# Replacements in a nanobody directed at a phage tail tube protein

The nanobody covered a surface of the phage tail tube protein made of several neighboring strands and their adjoining loops. Much of this surface consisted of alanine, glycine and serine, with larger nonpolar, polar and charged side chains among them.

Target sequence (possibly one domain of the protein): MEILNIDGTALPAPSAYKVQLSDLDSSGTGRTEDGVLVRERVRGGVAKISVGWAALSTADCAKVLNATAPDSMTVQYFFGGVRTAKMYAGDRTADLKAARDGQAVWEVAVNLIEF

Starting nanobody: QVQLQESGGGLVQPGGSLRLSCAASGSDFSENSLGWYRQAPGKQREQVATIFDFGPPVYADSVKGRFTISRDNAKNTVYLQMNSLKPEDTAVYYCNAYRIDSDGTIESSWGQGTQVTVSS

Predicted structure:
């Protein structure tokens, strides 16, 4: 099963994968003087995906970084089923953890944030 | 930080089975994603199976249908059941625990590895 696909490209299977859904409320949301919440929800289920790879080759590290480089991406992801959303990448990290016999081990982390 | 100890490796004939265990200690195991990786001499370390804190497990294509990852949070243990073993499954198998905090901080721990040898 592909757990993460960006712009039609399946990414390497992650080591860690977390999806957070949040509602987007308008500036009209607030509490009355009696403390009762008046909520104006603009949109529900806005996604943030945090994904990490504990051990990628140099080639797969490049694949992940290249796929997440555009300003906007169409992301297919899994959360109770396959979902699709337009997202952008937040912070991205790539750490070289080991290099032995020409075999690099890259640790990579990416956040994807729904528009 | 999670500390990891693998066990269950050994020598087995082709077609045989092994069950690897990885016991974790230190911190809350339930929020970690857990995985098995393997590395043969001179080859790239490869992901074999990963079980997340949410969602279905994932497997390398080469092991689908033969290997099963499972976790027991009460025992802080992750398992890899390996069936229908082939000589190409020979490798050191590593356990990994990986966690991404809400601020993006990574916590990753590796076990020391356990040798699996599939040979007549």
């Amino acid at each position: 099963m592909e757990i993460l696909n960006i712009d039609g490209t399946a990414l390497p299977a992650p080591s860690a994968y977390k999806v957070q859904l949040s509602d987007l409320d308008s500036s009209g949301t607030g509490r009355t003087e009696d403390g009762v919440l008046v909520r104006e929800r603009v949109r529900g289920g806005v996604a943030k995906i945090s994904v990490g790879w504990a051990a990628l080759s140099t080639a797969d590290c490049a694949k992940v970084l290249n796929a997440t480089a555009p300003d906007s991406m169409t992301v297919q992801y899994f959360f109770g089923g396959v979902r699709t959303a337009k997202m952008y990448a937040g912070d991205r990290t790539a750490d070289l953890k080991a290099a032995r016999d020409g075999q690099a081990v890259w640790e990579v982390a990416v956040n994807l944030i729904e528009f | 930080q999670v500390q990891l100890q693998e066990s269950g490796g050994g020598l087995v004939q082709p077609g045989g089975s092994l069950r690897l265990s990885c016991a974790a200690s230190g911190s809350d195991f339930s929020e970690n994603s857990l995985g098995w990786y393997r590395q043969a001499p001179g080859k790239q370390r490869e992901q074999v199976a990963t079980i997340f804190d949410f969602g279905p497990p994932v497997y390398a294509d080469s092991v689908k249908g033969r290997f099963t990852i499972s976790r027991d949070n009460a025992k802080n243990t992750v398992y890899l059941q390996m069936n229908s073993l082939k000589p190409e499954d020979t490798a050191v198998y590593y356990c990994n625990a990986y966690r991404i905090d809400s601020d993006g901080t990574i916590e990753s721990s590796w076990g020391q590895g356990t040798q699996v040898t599939v040979s007549s």

All structures and binding effects described here were predicted by computation, and none was measured. Residues are numbered sequentially along each chain, without an antibody numbering scheme. Each design was made from, and compared with, the best design up to that point, called the template. Replacements were carried forward only where stated.

## 1. Positions 33 and 50

The first design had arginine in place of Ser33 in the binder's CDR1 and tryptophan in place of Thr50 in CDR2. The original residues lay against target Ala16 and Ser15, respectively. Predicted affinity fell sharply, and the complex could not be modelled with confidence. Two large side chains may have crowded a close-fitting patch, although their effects were not separated.

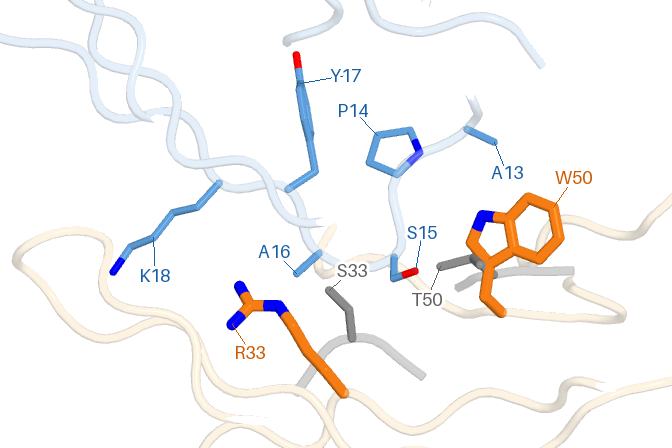
Arginine in place of Ser33 and tryptophan in place of Thr50 near target Ser15 and Ala16, with old side chains gray, new ones orange and target residues blue. The close-ups each come from a single predicted structure, whose polar contacts are dashed; the text follows the consensus of the predictions, so the two can differ.

## 2. Positions 98 and 108

CDR3 received tryptophan in place of Tyr98 and aspartate in place of Ser108. The tyrosine covered target Ser15, Ala16, Gly52, Trp53, Ala54 and Glu107, and the serine was hydrogen-bonded to that glutamate. A large fall in predicted affinity followed, with no reliable binding arrangement. The larger ring may have fitted poorly, or the aspartate may have repelled the glutamate.

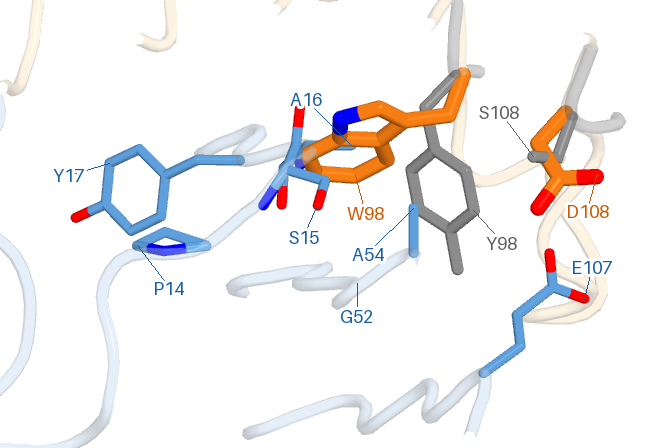
Tryptophan in place of Tyr98 and aspartate in place of Ser108, overlaid on the template's pose near target Ala16, Gly52 and Glu107.

## 3. Positions 52 and 98

Asparagine in place of Phe52 was combined with tryptophan in place of Tyr98. The CDR2 phenylalanine rested on target Ile3, Pro14, Ala16 and Tyr17, while the binder's tyrosine spanned the patch around target Gly52. Predicted affinity fell, and the binder's placement became uncertain. Either lost nonpolar contact at 52 or added bulk at 98 could have been responsible.

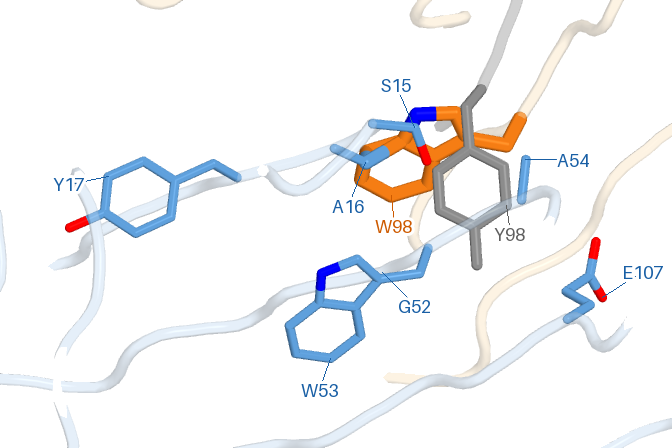
Tryptophan in place of Tyr98, with target Ser15, Ala16, Gly52, Trp53 and Glu107.

## 4. Position 108

This design carried only arginine in place of Ser108, the binder's hydrogen-bond partner for target Glu107. Predicted affinity dropped steeply, and no dependable complex emerged. Arginine can pair with glutamate, but the position probably offered too little room for so long a side chain.

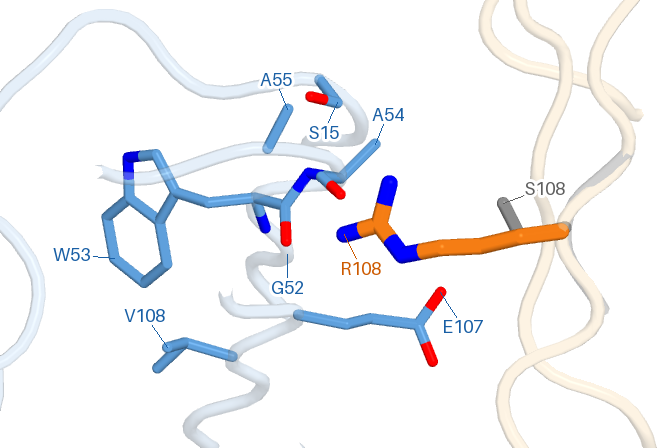
Arginine in place of Ser108, overlaid on the template's pose near target Ala54 and Glu107.

## 5. Position 52

Threonine in place of Phe52 removed the ring that lay on target Ile3, Pro14, Ala16 and Tyr17. The fall in predicted affinity was large, and the binding geometry was unresolved. A short, partly polar side chain was presumably unable to cover this mostly hydrophobic patch.

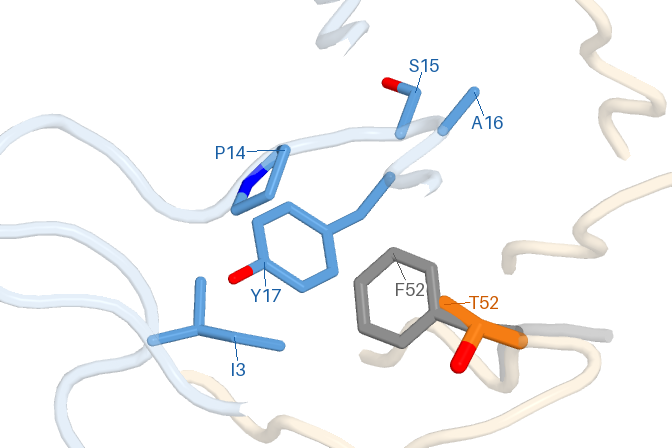
Threonine in place of Phe52, overlaid on the template's pose near target Ile3, Pro14 and Tyr17.

## 6. Position 102

Valine was introduced in place of Ser102, a CDR3 residue without consistent target contact. Predicted affinity was essentially unchanged. The valine touched target Gln20, and its backbone formed a hydrogen bond with target Lys48. These contacts were perhaps too exposed to add much.

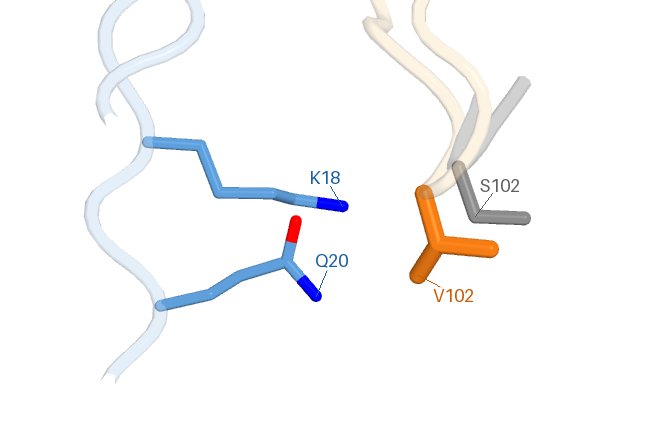
Valine in place of Ser102, with target Lys18 and Gln20.

## 7. Position 33

The design had threonine in place of Ser33, which sat against target Ala16. Predicted affinity fell, and the model no longer located the binder reliably. Threonine keeps the hydroxyl and adds only a methyl group, which suggested that there was little spare room here.

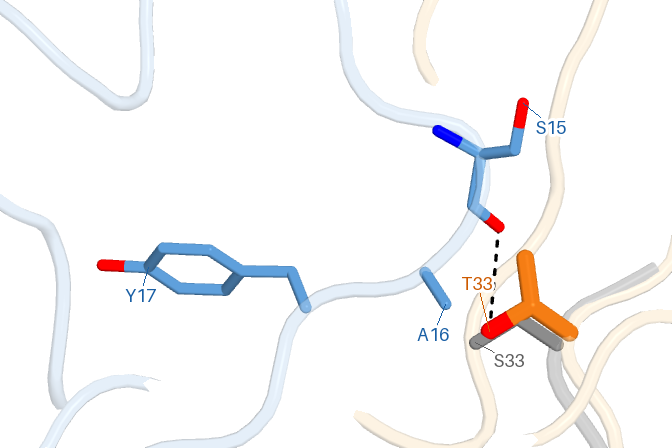
Threonine in place of Ser33, with target Ser15, Ala16 and Tyr17.

## 8. Position 52

Methionine in place of Phe52 set a flexible chain where the ring had met target Ile3, Pro14, Ala16 and Tyr17. Predicted affinity held about level. The methionine retained only Pro14 and Tyr17, and binder Gln47 lost its hydrogen bond to the backbone of target Pro14. A long nonpolar side chain apparently sufficed, even without an aromatic ring.

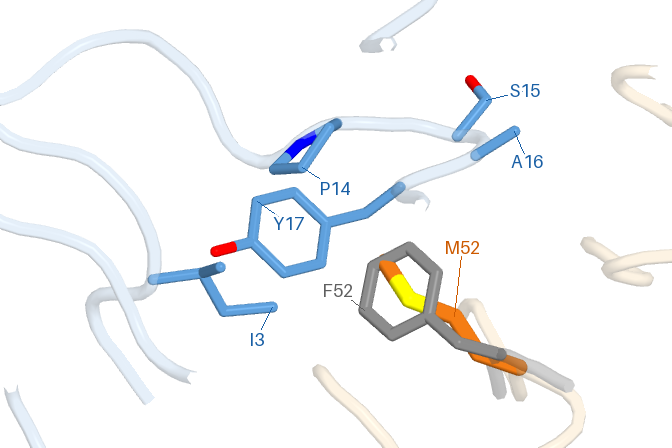
Methionine in place of Phe52, with target Ile3, Pro14, Ala16 and Tyr17.

## 9. Position 104

CDR3 was given proline in place of Gly104, which had no persistent contact with the target. Predicted affinity rose, and this design became the template. The proline lay against target Asn111, although the backbone hydrogen bond from binder Ile100 to target Lys18 disappeared. The new contact, or a stiffer loop, may have outweighed that loss.

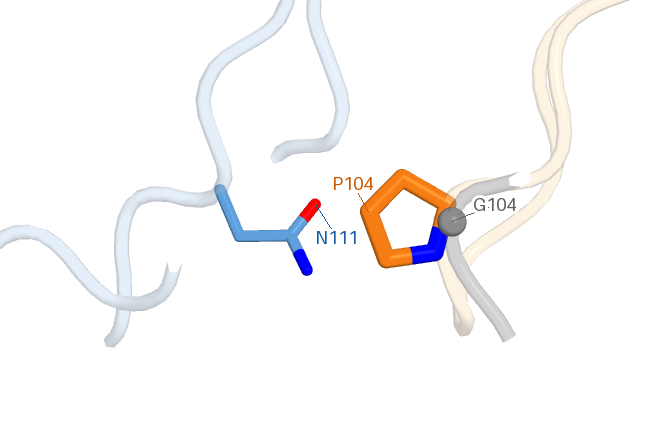
Proline in place of Gly104, with target Asn111.

## 10. Positions 52 and 102

Tyrosine in place of Phe52 was paired with aspartate in place of Ser102. In the Pro104 template, the phenylalanine touched target Ile3, Pro14 and Ala16, and the serine made backbone hydrogen bonds with target Lys48 and Asn111. There was little change in predicted affinity.

Those contacts all persisted. The tyrosine added a hydrogen bond to the backbone of target Pro14, while the aspartate touched target Lys48 and Gln20 and hydrogen-bonded to the latter. The new bonds may merely have repaid the cost of displacing water.

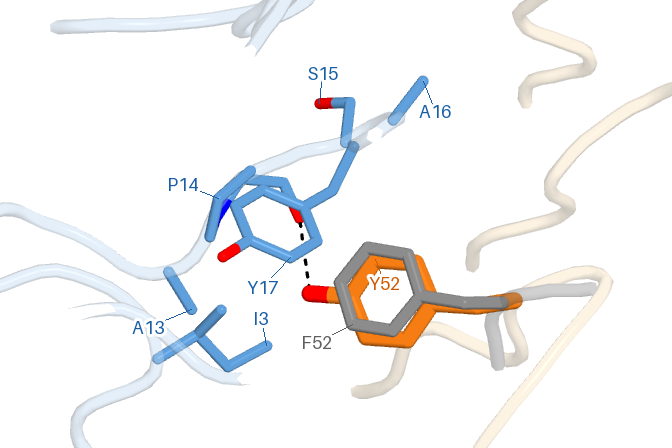
Tyrosine in place of Phe52, with target Ile3, Pro14 and Ala16.

## 11. Position 106

Leucine stood in place of Ile106, a CDR3 residue lying across target Glu107 and Ala109. The result was a fall in predicted affinity. Leucine reached only the glutamate, and binder Tyr98 lost contact with target Trp53. Because the two side chains are equal in size, the branching of isoleucine probably gave the better fit.

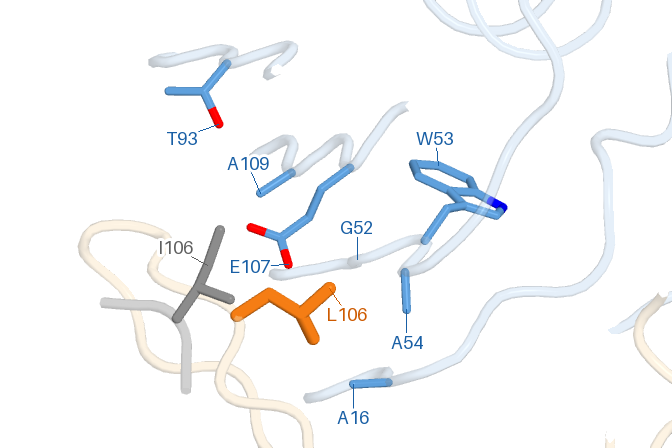
Leucine in place of Ile106, with target Trp53, Glu107 and Ala109.

## 12. Positions 52 and 56

CDR2 carried leucine in place of Phe52 and isoleucine in place of Pro56. The phenylalanine covered target Ile3, Pro14 and Ala16, and the proline met target Phe78. Predicted affinity fell markedly, leaving no trustworthy model of the complex. Both new residues were hydrophobic, so a poorer fit at 52 or an altered loop shape at 56 seemed the likelier cause.

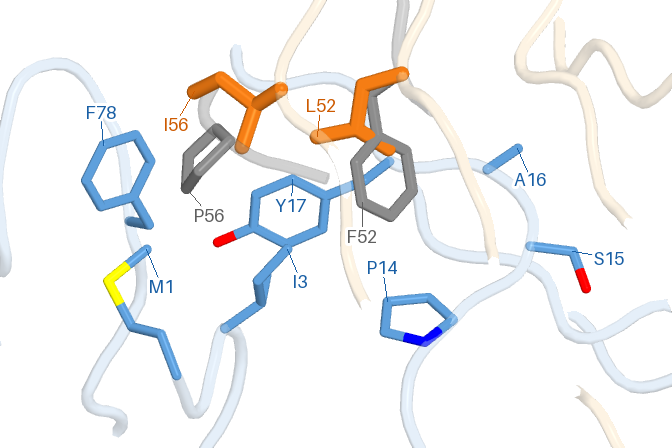
Leucine in place of Phe52 and isoleucine in place of Pro56, overlaid on the template's pose near target Ile3, Pro14 and Phe78.

## 13. Positions 58 and 108

Aspartate in place of Val58 accompanied isoleucine in place of Ser108. The CDR2 valine contacted target Ile3, whereas the serine only grazed target Ala54 and Glu107 in this template. Predicted affinity fell a long way, and the binder's orientation was left in doubt. A charge beside the target isoleucine, extra bulk at 108, or both might explain this.

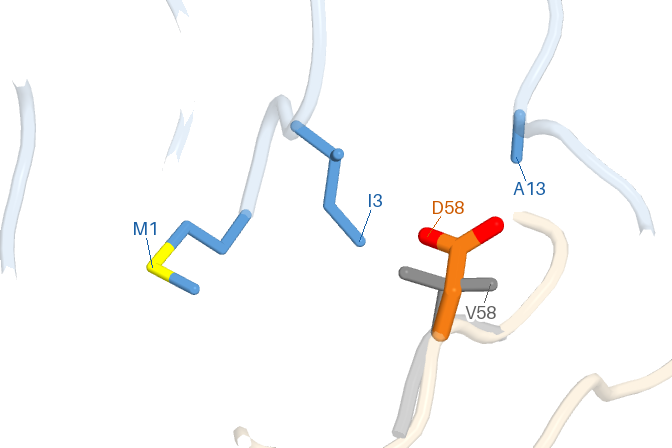
Aspartate in place of Val58, overlaid on the template's pose near target Met1, Ile3 and Ala13.

## 14. Positions 58 and 98

This design combined asparagine in place of Val58, which touched target Ile3, with valine in place of Tyr98, which stretched from target Ser15 and Ala16 to Ala54 and Glu107. A steep fall in predicted affinity came with an ill-defined complex. Valine may have been too short to span that patch, and asparagine may have suited its nonpolar neighbor poorly.

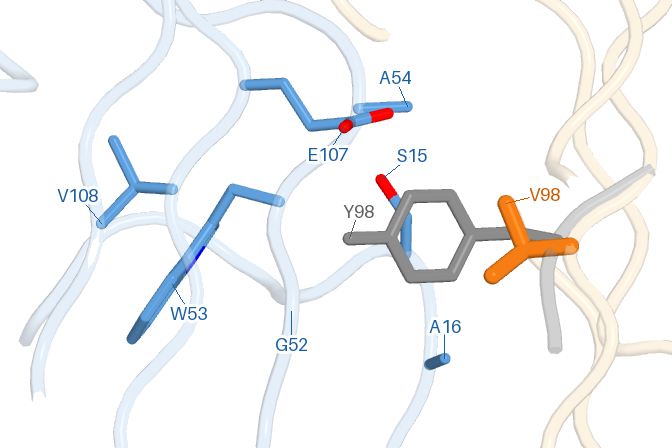
Valine in place of Tyr98, overlaid on the template's pose near target Ala16, Gly52 and Ala54.

## 15. Positions 98 and 104

CDR3 received methionine in place of Tyr98 and serine in place of Pro104. The tyrosine covered target Ser15, Ala16, Gly52, Trp53, Ala54 and Glu107, and the proline touched target Asn111. Predicted affinity rose, and both replacements passed into the new template.

The methionine kept contact with Ser15, Ala16, Gly52 and Ala54, while the serine formed hydrogen bonds with target Lys48 and Ser50. Binder Ile100 gained contact with target Tyr17, and binder Val58 largely withdrew from target Ile3. A flexible chain fitting over small residues and a well-placed hydroxyl could each have helped, but neither was tested alone.

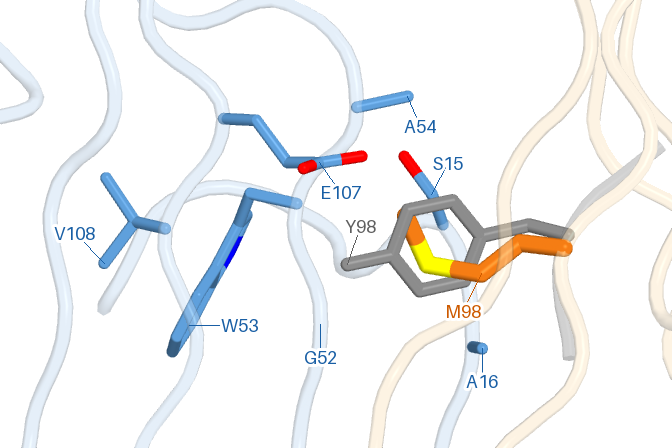
Methionine in place of Tyr98, with target Ser15, Ala16, Gly52 and Ala54.

## 16. Positions 58 and 104

Asparagine in place of Val58 was combined with proline in place of Ser104. The valine now only brushed target Ile3 and Ala13, and the serine was hydrogen-bonded to target Lys48 and Ser50. Predicted affinity fell sharply, with no convincing bound structure. Proline could not supply the serine's hydrogen bonds, but it had been accommodated earlier alongside Tyr98. Asparagine at 58, also present in design 14, was therefore a suspect too.

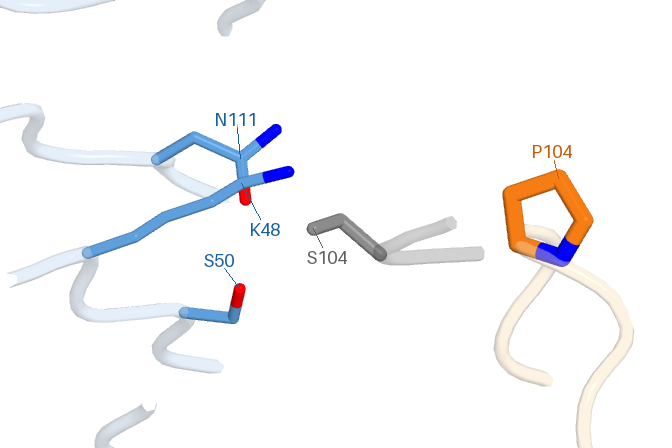
Proline in place of Ser104, overlaid on the template's pose near target Lys48, Ser50 and Asn111.

## 17. Positions 33 and 108

The binder had isoleucine in place of Ser33, which lay on target Ala16, and threonine in place of Ser108, which lightly touched target Ala54 and Glu107. Predicted affinity suffered a large fall, and the complex was poorly determined. Both replacements added a branch near the backbone, and crowding at 33 would have been consistent with design 7.

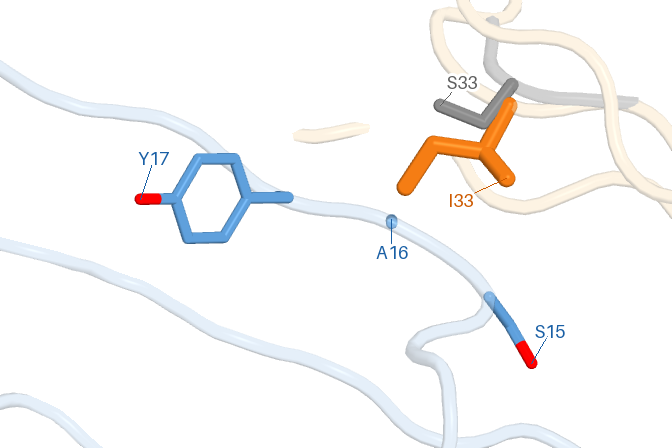
Isoleucine in place of Ser33, overlaid on the template's pose near target Ser15, Ala16 and Tyr17.

## 18. Position 103

Serine was introduced in place of Asp103, a CDR3 residue with no lasting target contact. Predicted affinity stayed about the same. The serine did not engage the target either, so the position probably faced solvent.

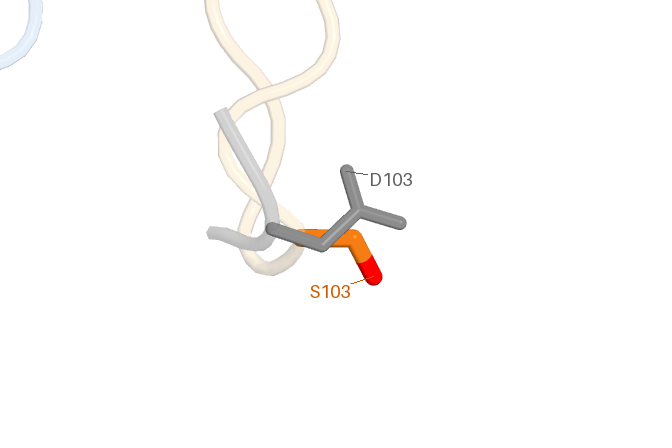
Serine in place of Asp103, with no target residue close enough to be drawn.

## 19. Positions 104 and 108

Arginine in place of Ser104 came with leucine in place of Ser108. The first serine was hydrogen-bonded to target Lys48 and Ser50, and the second skimmed target Ala54 and Glu107. Predicted affinity fell heavily, and no binding mode could be assigned with confidence. Arginine may have repelled the lysine, and leucine may have been too bulky at 108.

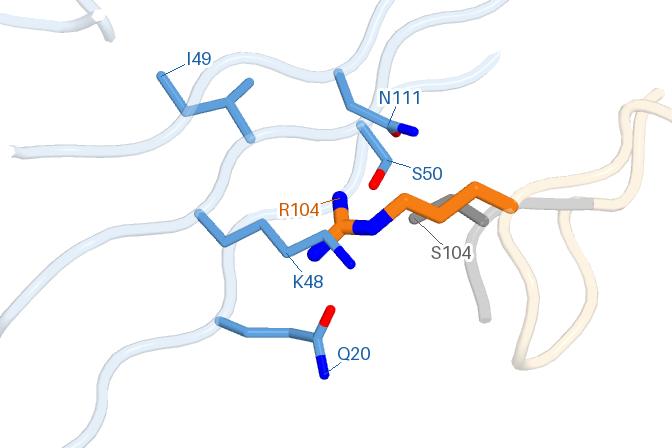
Arginine in place of Ser104, overlaid on the template's pose near target Lys48, Ser50 and Asn111.

## The resulting nanobody and the target's preferences

Design 15 was the best overall, with methionine in place of Tyr98 and serine in place of the original Gly104. Its predicted affinity was far above that of the starting nanobody, although its interface was modelled with only moderate confidence.

Final nanobody: QVQLQESGGGLVQPGGSLRLSCAASGSDFSENSLGWYRQAPGKQREQVATIFDFGPPVYADSVKGRFTISRDNAKNTVYLQMNSLKPEDTAVYYCNAMRIDSDSTIESSWGQGTQVTVSS

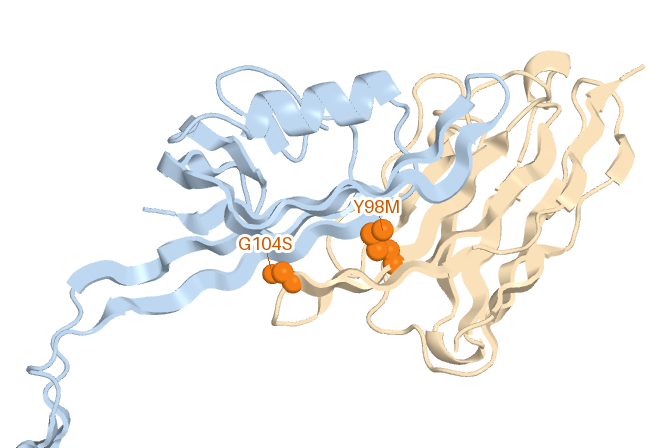
The whole final complex, with the target pale blue, the binder pale orange and the side chains that differ from the start shown as orange spheres.

The predictions favored close nonpolar packing over the target's small residues. In the binder's CDR3, this meant methionine at 98 over target Ser15, Ala16, Gly52 and Ala54, together with serine at 104 bonding to target Lys48 and Ser50. Isoleucine was preferred to leucine at 106, against target Ala109. In CDR2, position 52 accepted phenylalanine, methionine or tyrosine beside target Pro14. Binder positions 102 and 103 tolerated the replacements tried.

Several binder residues were never varied but also carried the modelled interface. Ile100 lay along target Ala16 to Lys18, and Phe54 met target Tyr17. Framework Tyr37, Gln44 and Gln47 supplied hydrogen bonds, while Arg45 and Trp110 rested on target Ala55.

The predictions argued against enlarging binder Ser33 or Ser108, and against a short polar residue at 52. Polar residues at 58, tryptophan at 50, tryptophan or valine at 98, arginine at 104 and the pairing of Leu52 with Ile56 were also disfavored, although none of these replacements was examined alone.